Scientist: The starting design is an antibody Fv against an Rrf2 family transcriptional regulator from unclassified Candidatus Omnitrophota, numbered sequentially along each chain.

Target: MRISAKIDYACRALLELSLHWPNHAPLQINTIAQNRQIPHKFLTQILIHLKQLGYVRSMRGKSGGYLLVRAPRNINLREVVQSFSDTGNDYDTKQKNKTDTFTSIWQEIEEETFKAMQSMTFEEIIKRESALHNVAMFAI

Starting design: VH: DVQLQESGPSLVKPSQTLSLTCSVTGDSITGSVWSWIRKFPGNRLEYMGFVKWNGEIFYNPSLKSRISITRDTSKNQYYLDLNSVTTEDTATYYCANDGGEYWGQGTLVTVSA VL: DIVLTQSPATLSVTPGNSVSLSCRASQSIDQILHWYQQKSHESPRLLIKYADIRVSGIPSRFSGSGSGTDFTLSINSVETEDFGMYFCQQSLTPNTTFGGGTKLEIK

Predicted structure:
Amino acid sequence: MRISAKIDYACRALLELSLHWPNHAPLQINTIAQNRQIPHKFLTQILIHLKQLGYVRSMRGKSGGYLLVRAPRNINLREVVQSFSDTGNDYDTKQKNKTDTFTSIWQEIEEETFKAMQSMTFEEIIKRESALHNVAMFAI
Amino acid sequence: DVQLQESGPSLVKPSQTLSLTCSVTGDSITGSVWSWIRKFPGNRLEYMGFVKWNGEIFYNPSLKSRISITRDTSKNQYYLDLNSVTTEDTATYYCANDGGEYWGQGTLVTVSA
Amino acid sequence: DIVLTQSPATLSVTPGNSVSLSCRASQSIDQILHWYQQKSHESPRLLIKYADIRVSGIPSRFSGSGSGTDFTLSINSVETEDFGMYFCQQSLTPNTTFGGGTKLEIK
């Protein structure tokens, strides 16, 4: 499994949106791009795709921008990676060679990877982001 | 399933501090934003404030000098302290997540001598 | 503060008929307006978020519309379990505010 730049930028955009959950105001694209160092042209396409997938909603007007419409605990890395992955047309035709010992081993490793990604929600990613920046985890 | 439960005294005397606890089960309080809301007699709702996963707080300006919201992440609880209460603070107090998807059952607190 | 004005204060309806509840904001809040139902002795229940997004599990007879300052909650073919209080809430600013409510009652 490979993590493309597009997938990485999509995860960064979702992290920024998740950090503002629950959305008290829409995030403008320039704010997301600046805060997460995402090239603006990639971010535009990523946000359109996230909207099509039902992760975000765009708001028009002077106070416009993007809002997360799914709680961060309901978004995980497996679904984001799969939604942005180019699975290739038919290069996954290895089904013909399923009796090979290493084919079975690699499939098992791949499934364990997907299980790990499924358990990695954006709620968990927020917690890791907070710990990395030494933010207090409880109020004074 | 996420569940919230308010607990605390149902009767508080004027000038004392109203102290409530919200116990959260089914989710960690370090991953979301948690609020206190109260409903006065006559069905008026007032947003009191929130605490975020990183400990950032917001207080309704009308309560700013009297309100404190804190949390204990090891107990998965967050708290409301409202100082110097008067009879006008008599209300049903709710804890909720900030999106309003999950609410506690509410606890009526009466302020009277 | 952003003031939300709900009208009417009370709305009497025969079950099976349709109704619309109004919420007006004192300034533009784009679509950052949410609708709640509260029945007697119950906690508020989120129905609609961001003006027109129905929450999972909410019956399709509930719908929301509006942007800017004028918002509507519509209930098609009101059922007996729909009677109670309805509140709008804006969350454009951290100082979140609620409307005064509309009581939906049986005619």

How does it sit?

Colleague: All structures and outcomes here come from computation, not measurement. VH W53 rests against target L19, W21 and I126, and VH V33 against target P22. VH E101 forms a salt bridge with target R73, while VH D27 lies near a like charge, target E123.

Scientist: What does S to V at VL position 91, in CDR-L3, do?

Colleague: It is predicted to impair binding. The serine has no steady target contact, and with valine the complex cannot be placed reliably, so the contacts offer no explanation.

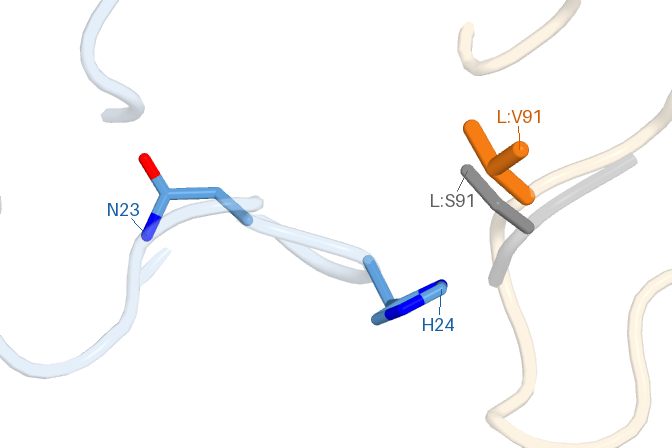
VL S91V near target N23 and H24, with the old side chain gray, the new one orange and target residues blue. These views use one predicted model apiece and draw its polar contacts as dashes; the description keeps to bonds found in a majority of the models.

Scientist: And V to A at VH position 33, in CDR-H1?

Colleague: The predicted effect is negative. Valine leans on target P22, and with alanine no dependable binding mode emerges. Removing two methyl groups may weaken that hydrophobic contact.

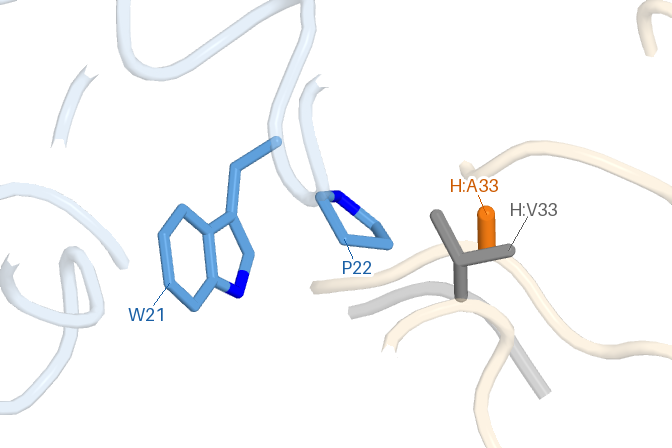
VH V33A with target W21 and P22.

Scientist: What about N to I at VH position 97, in CDR-H3?

Colleague: That is expected to enhance affinity, and it becomes the baseline. Asparagine makes no lasting contact, whereas isoleucine lies against target R73, whose hydrocarbon stem can suit a nonpolar neighbor. Elsewhere, VH D98 now meets target W21, VH E101 hydrogen-bonds to target N74, and VL I53 reaches target V69.

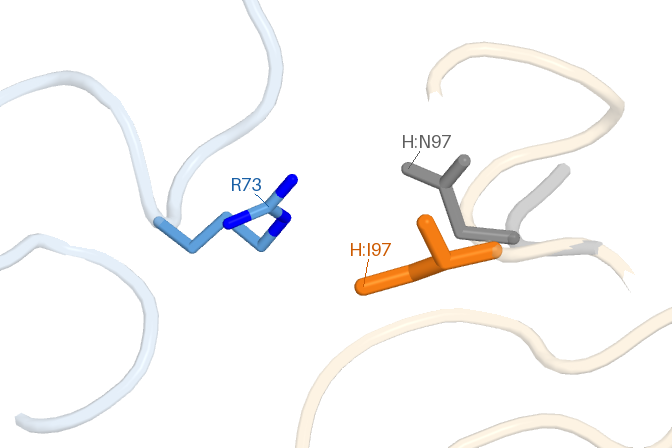
VH N97I beside target R73, with the old binder laid onto the new pose.

Scientist: How does S to N at VH position 32, in CDR-H1, fare?

Colleague: The calculation disfavors it. Serine hydrogen-bonds to target E123. Asparagine can donate such bonds too, but the pose becomes uncertain, perhaps because its reach is different.

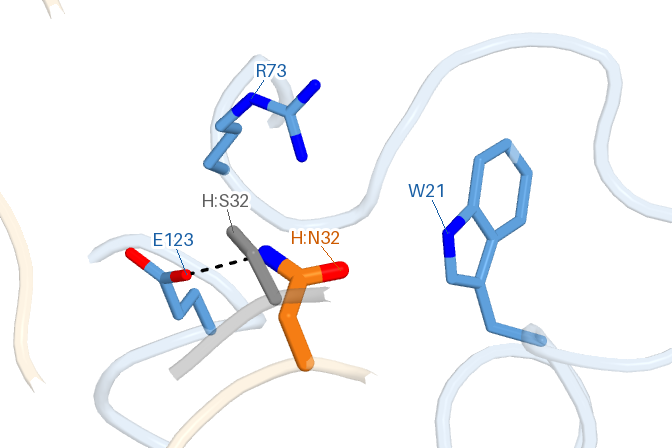
VH S32N with target W21, R73 and E123.

Scientist: And S to K at that position?

Colleague: It is predicted to be harmful. Lysine could in principle replace the hydrogen bond to target E123 with a salt bridge, but no reliable pose forms.

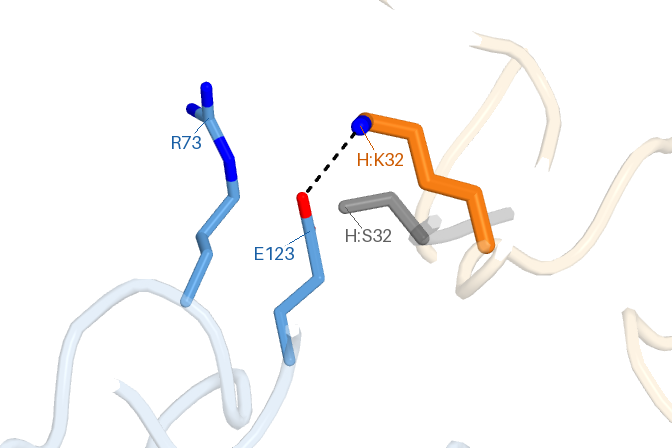
VH S32K with target R73 and E123.

Scientist: What about S to R there?

Colleague: The predicted effect is strongly negative, again without a trustworthy pose. All three replacements are larger than serine, which suggests limited room. The two positive ones may also be repelled by target R73 nearby.

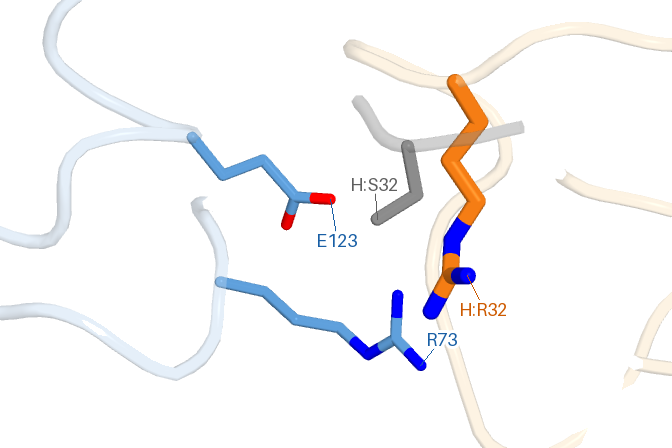
VH S32R with target R73 and E123.

Scientist: Suppose a step pairs V to A at VH position 33 with Q to F at VL position 31, in CDR-L1.

Colleague: The pair is predicted to improve binding, and both changes enter the baseline. Glutamine only grazes target R57, but phenylalanine spreads across target R57, S58, M59 and L67, a strand surface suited to a flat, nonpolar ring. Alanine keeps the contact with target P22. VH F50 also gains contact with target H24, VH D98 with target P22, and VL L92 with target M59.

The ring is a tempting explanation, since alanine alone was disfavored. But that was on an earlier baseline, and phenylalanine is never tried alone, so the credit stays with the pair.

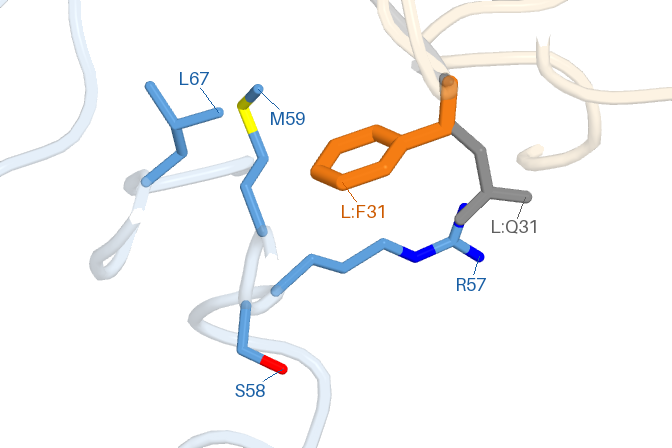
VL Q31F with target R57, S58, M59 and L67.

Scientist: What about S to Y at VH position 28, in CDR-H1, with I to Y at VL position 53, in CDR-L2?

Colleague: Together they are expected to reduce affinity sharply. The serine just brushes target K127, while the isoleucine sits against target R57 and V69. With two tyrosines the pose is unresolved. Crowding is plausible, but either change could be responsible.

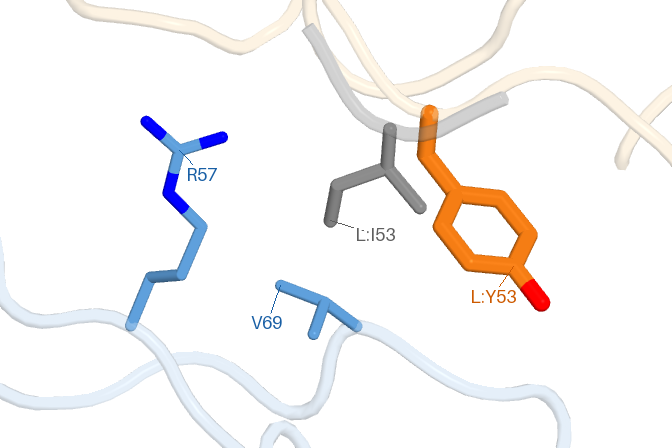
VL I53Y with target R57 and V69.

Scientist: And G to V at VH position 99, in CDR-H3?

Colleague: The calculation favors it, making this the baseline. Glycine has no stable contact, and valine only skims target H24. However, target R73 gains a hydrogen bond from VH S32 and a salt bridge with VH D98, while VH K52 loses its hydrogen bond to the backbone of target L19. Valine may act indirectly, by restraining a flexible loop.

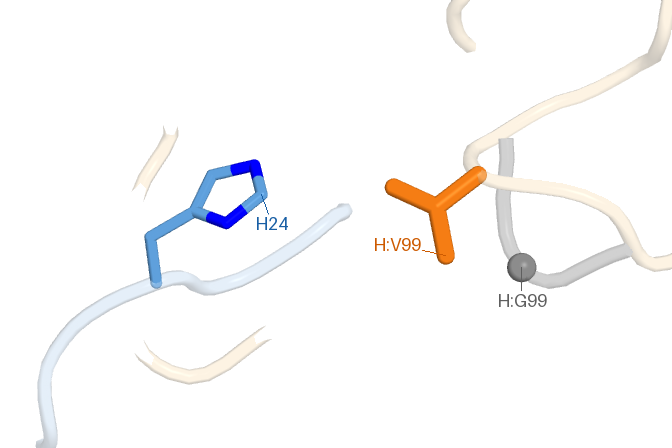
VH G99V near target H24.

Scientist: How about S to K at VH position 32 with D to Y at VL position 52, in CDR-L2?

Colleague: This step is predicted to be very harmful, and it yields no dependable pose. In the baseline, the serine hydrogen-bonds to target R73 and E123, and the aspartate forms a salt bridge with target R57 that neutral tyrosine cannot make. Lysine was already disfavored, so the tyrosine's share is unknown.

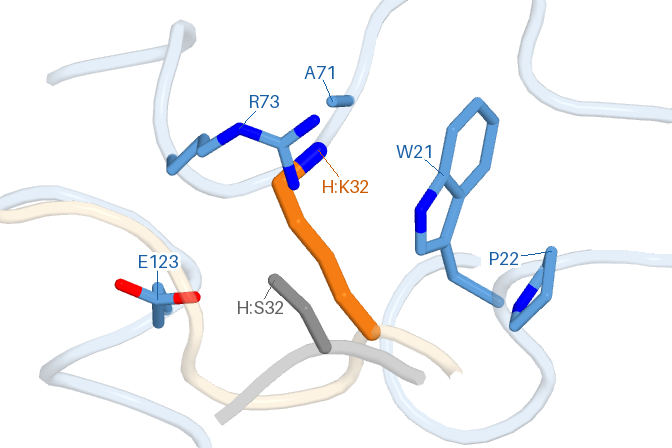
VH S32K, laid onto the earlier design's pose, with target R73 and E123.

Scientist: What of D to F at VH position 98 with E to Y at VH position 101, both in CDR-H3?

Colleague: The calculation strongly disfavors them. Both acids form salt bridges with target R73, and the aspartate also lies against target W21 and hydrogen-bonds to it. The aromatic version finds no convincing pose, possibly because the arginine loses both charged partners.

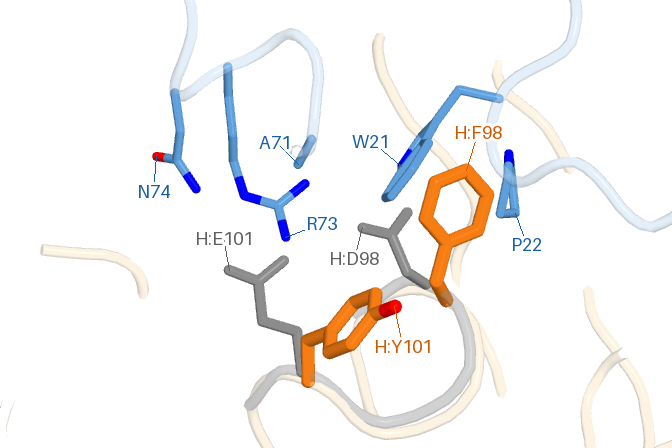
VH D98F and E101Y, laid onto the earlier design's pose, with target W21, R73 and N74.

Scientist: And S to D at VL position 91?

Colleague: It is expected to reduce affinity. Serine hardly reaches target H24, whereas aspartate hydrogen-bonds to it, including through backbone. Those gains do not explain the result. Since valine was also disfavored, this position may need a small, neutral, polar residue.

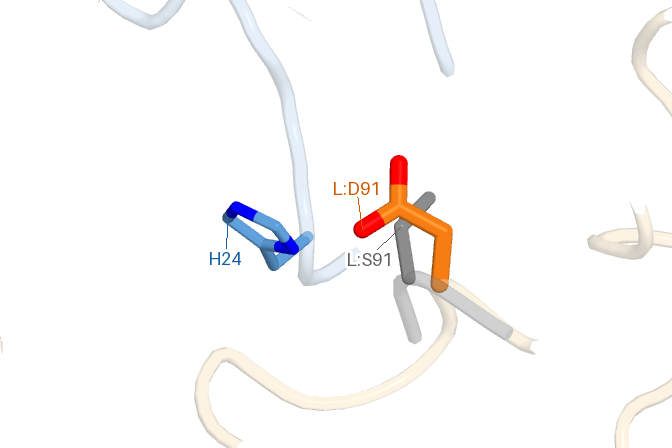
VL S91D with target H24.

Scientist: What about A to F at VH position 33 with I to D at VH position 97?

Colleague: The pair is predicted to impair binding severely. Phenylalanine extends alanine's contact with target P22 to W21, which VH V99 now meets too. Aspartate trades isoleucine's packing against target R73 for a salt bridge, and VH S32 loses its hydrogen bond to target E123. The ring may displace the loop, or a third acid may overcrowd the arginine's surroundings with charge; this step cannot separate the two.

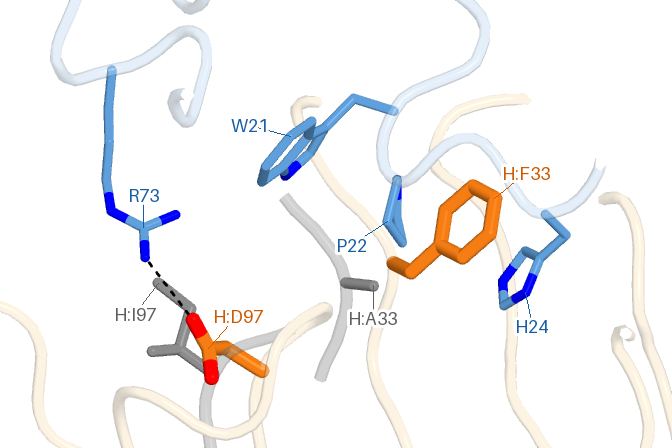
VH A33F and I97D with target W21, P22 and R73.

Scientist: And K to W at VH position 52, in CDR-H2?

Colleague: The predicted effect is negative and large. Lysine lightly touches target L19 through P22, and tryptophan just as lightly touches target W21, P22 and N23. The added bulk brings no firm packing.

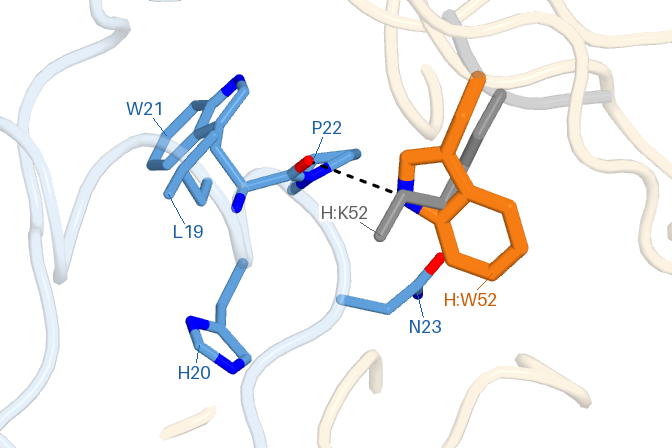
VH K52W with target L19, H20, W21, P22 and N23.

Scientist: What about K to Y there?

Colleague: That is disfavored too, though less heavily. Unlike lysine, tyrosine settles against target P22 and hydrogen-bonds to target H24, so contacts alone do not account for it. Both rings sacrifice lysine's flexibility and charge, either of which may matter.

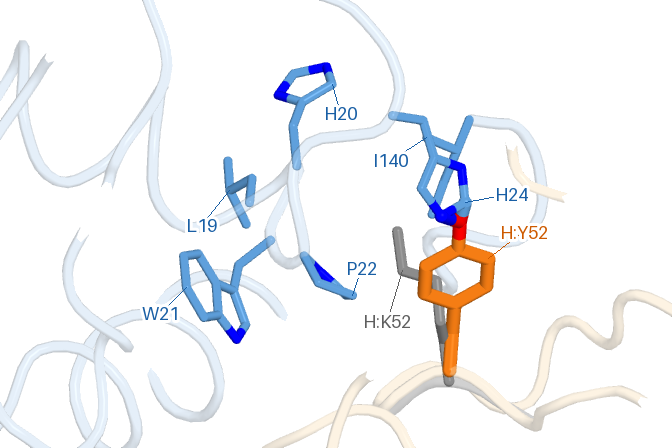
VH K52Y with target L19, H20, W21, P22 and H24.

Scientist: And D to E at VH position 27, in CDR-H1?

Colleague: It is predicted to be harmless but no help, so the baseline stays. Either acid leaves a negative charge close to target E123.

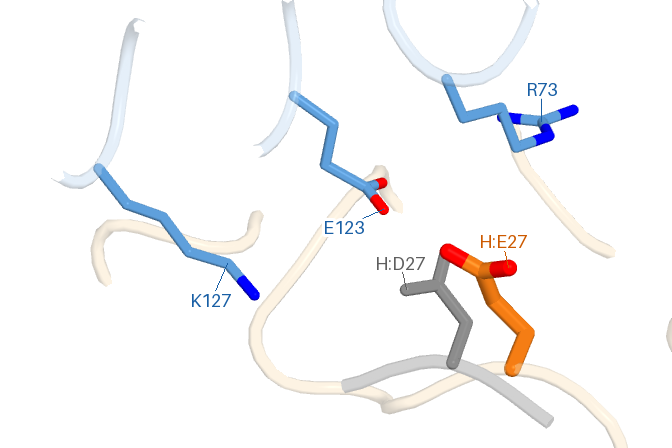
VH D27E with target R73, E123 and K127.

Scientist: Which design comes out best?

Colleague: The one carrying VH V33A, N97I and G99V with VL Q31F. Its predicted binding is far better than the start's, though the modelled interface is only moderately certain.

Final design: VH: DVQLQESGPSLVKPSQTLSLTCSVTGDSITGSAWSWIRKFPGNRLEYMGFVKWNGEIFYNPSLKSRISITRDTSKNQYYLDLNSVTTEDTATYYCAIDVGEYWGQGTLVTVSA VL: DIVLTQSPATLSVTPGNSVSLSCRASQSIDFILHWYQQKSHESPRLLIKYADIRVSGIPSRFSGSGSGTDFTLSINSVETEDFGMYFCQQSLTPNTTFGGGTKLEIK

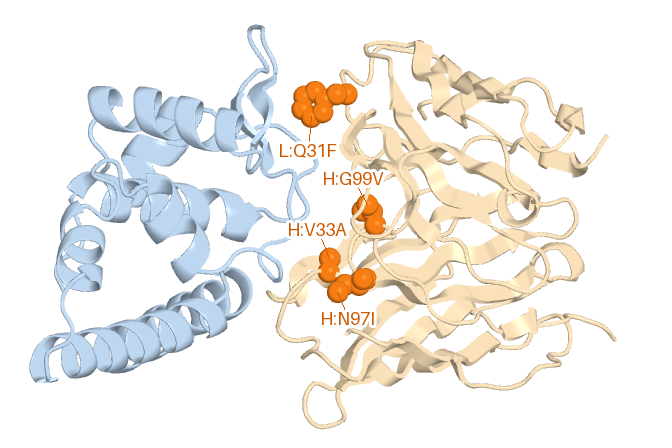
The final complex, with the target pale blue, the binder pale orange and side chains that differ from the start as orange spheres.

Scientist: So what does this target want from a binder?

Colleague: Around target R73, the predictions favor nonpolar I97, acidic D98 and E101, and small, hydrogen-bonding S32, all on VH, with V99 possibly steadying the loop. VH W53 covers target L19 and I126, and small VH A33 meets target P22. Along the target's strands, the favored design has aromatic VL F31 over R57 to M59 and L67, acidic VL D52 at R57, and VL Y50 and I53 against V69.

The predictions argue against enlarging VH S32, putting rings at VH position 52, replacing both CDR-H3 acids with aromatics, or changing VL S91 to valine or aspartate. Extra hydrogen bonds or salt bridges do not by themselves improve predicted binding.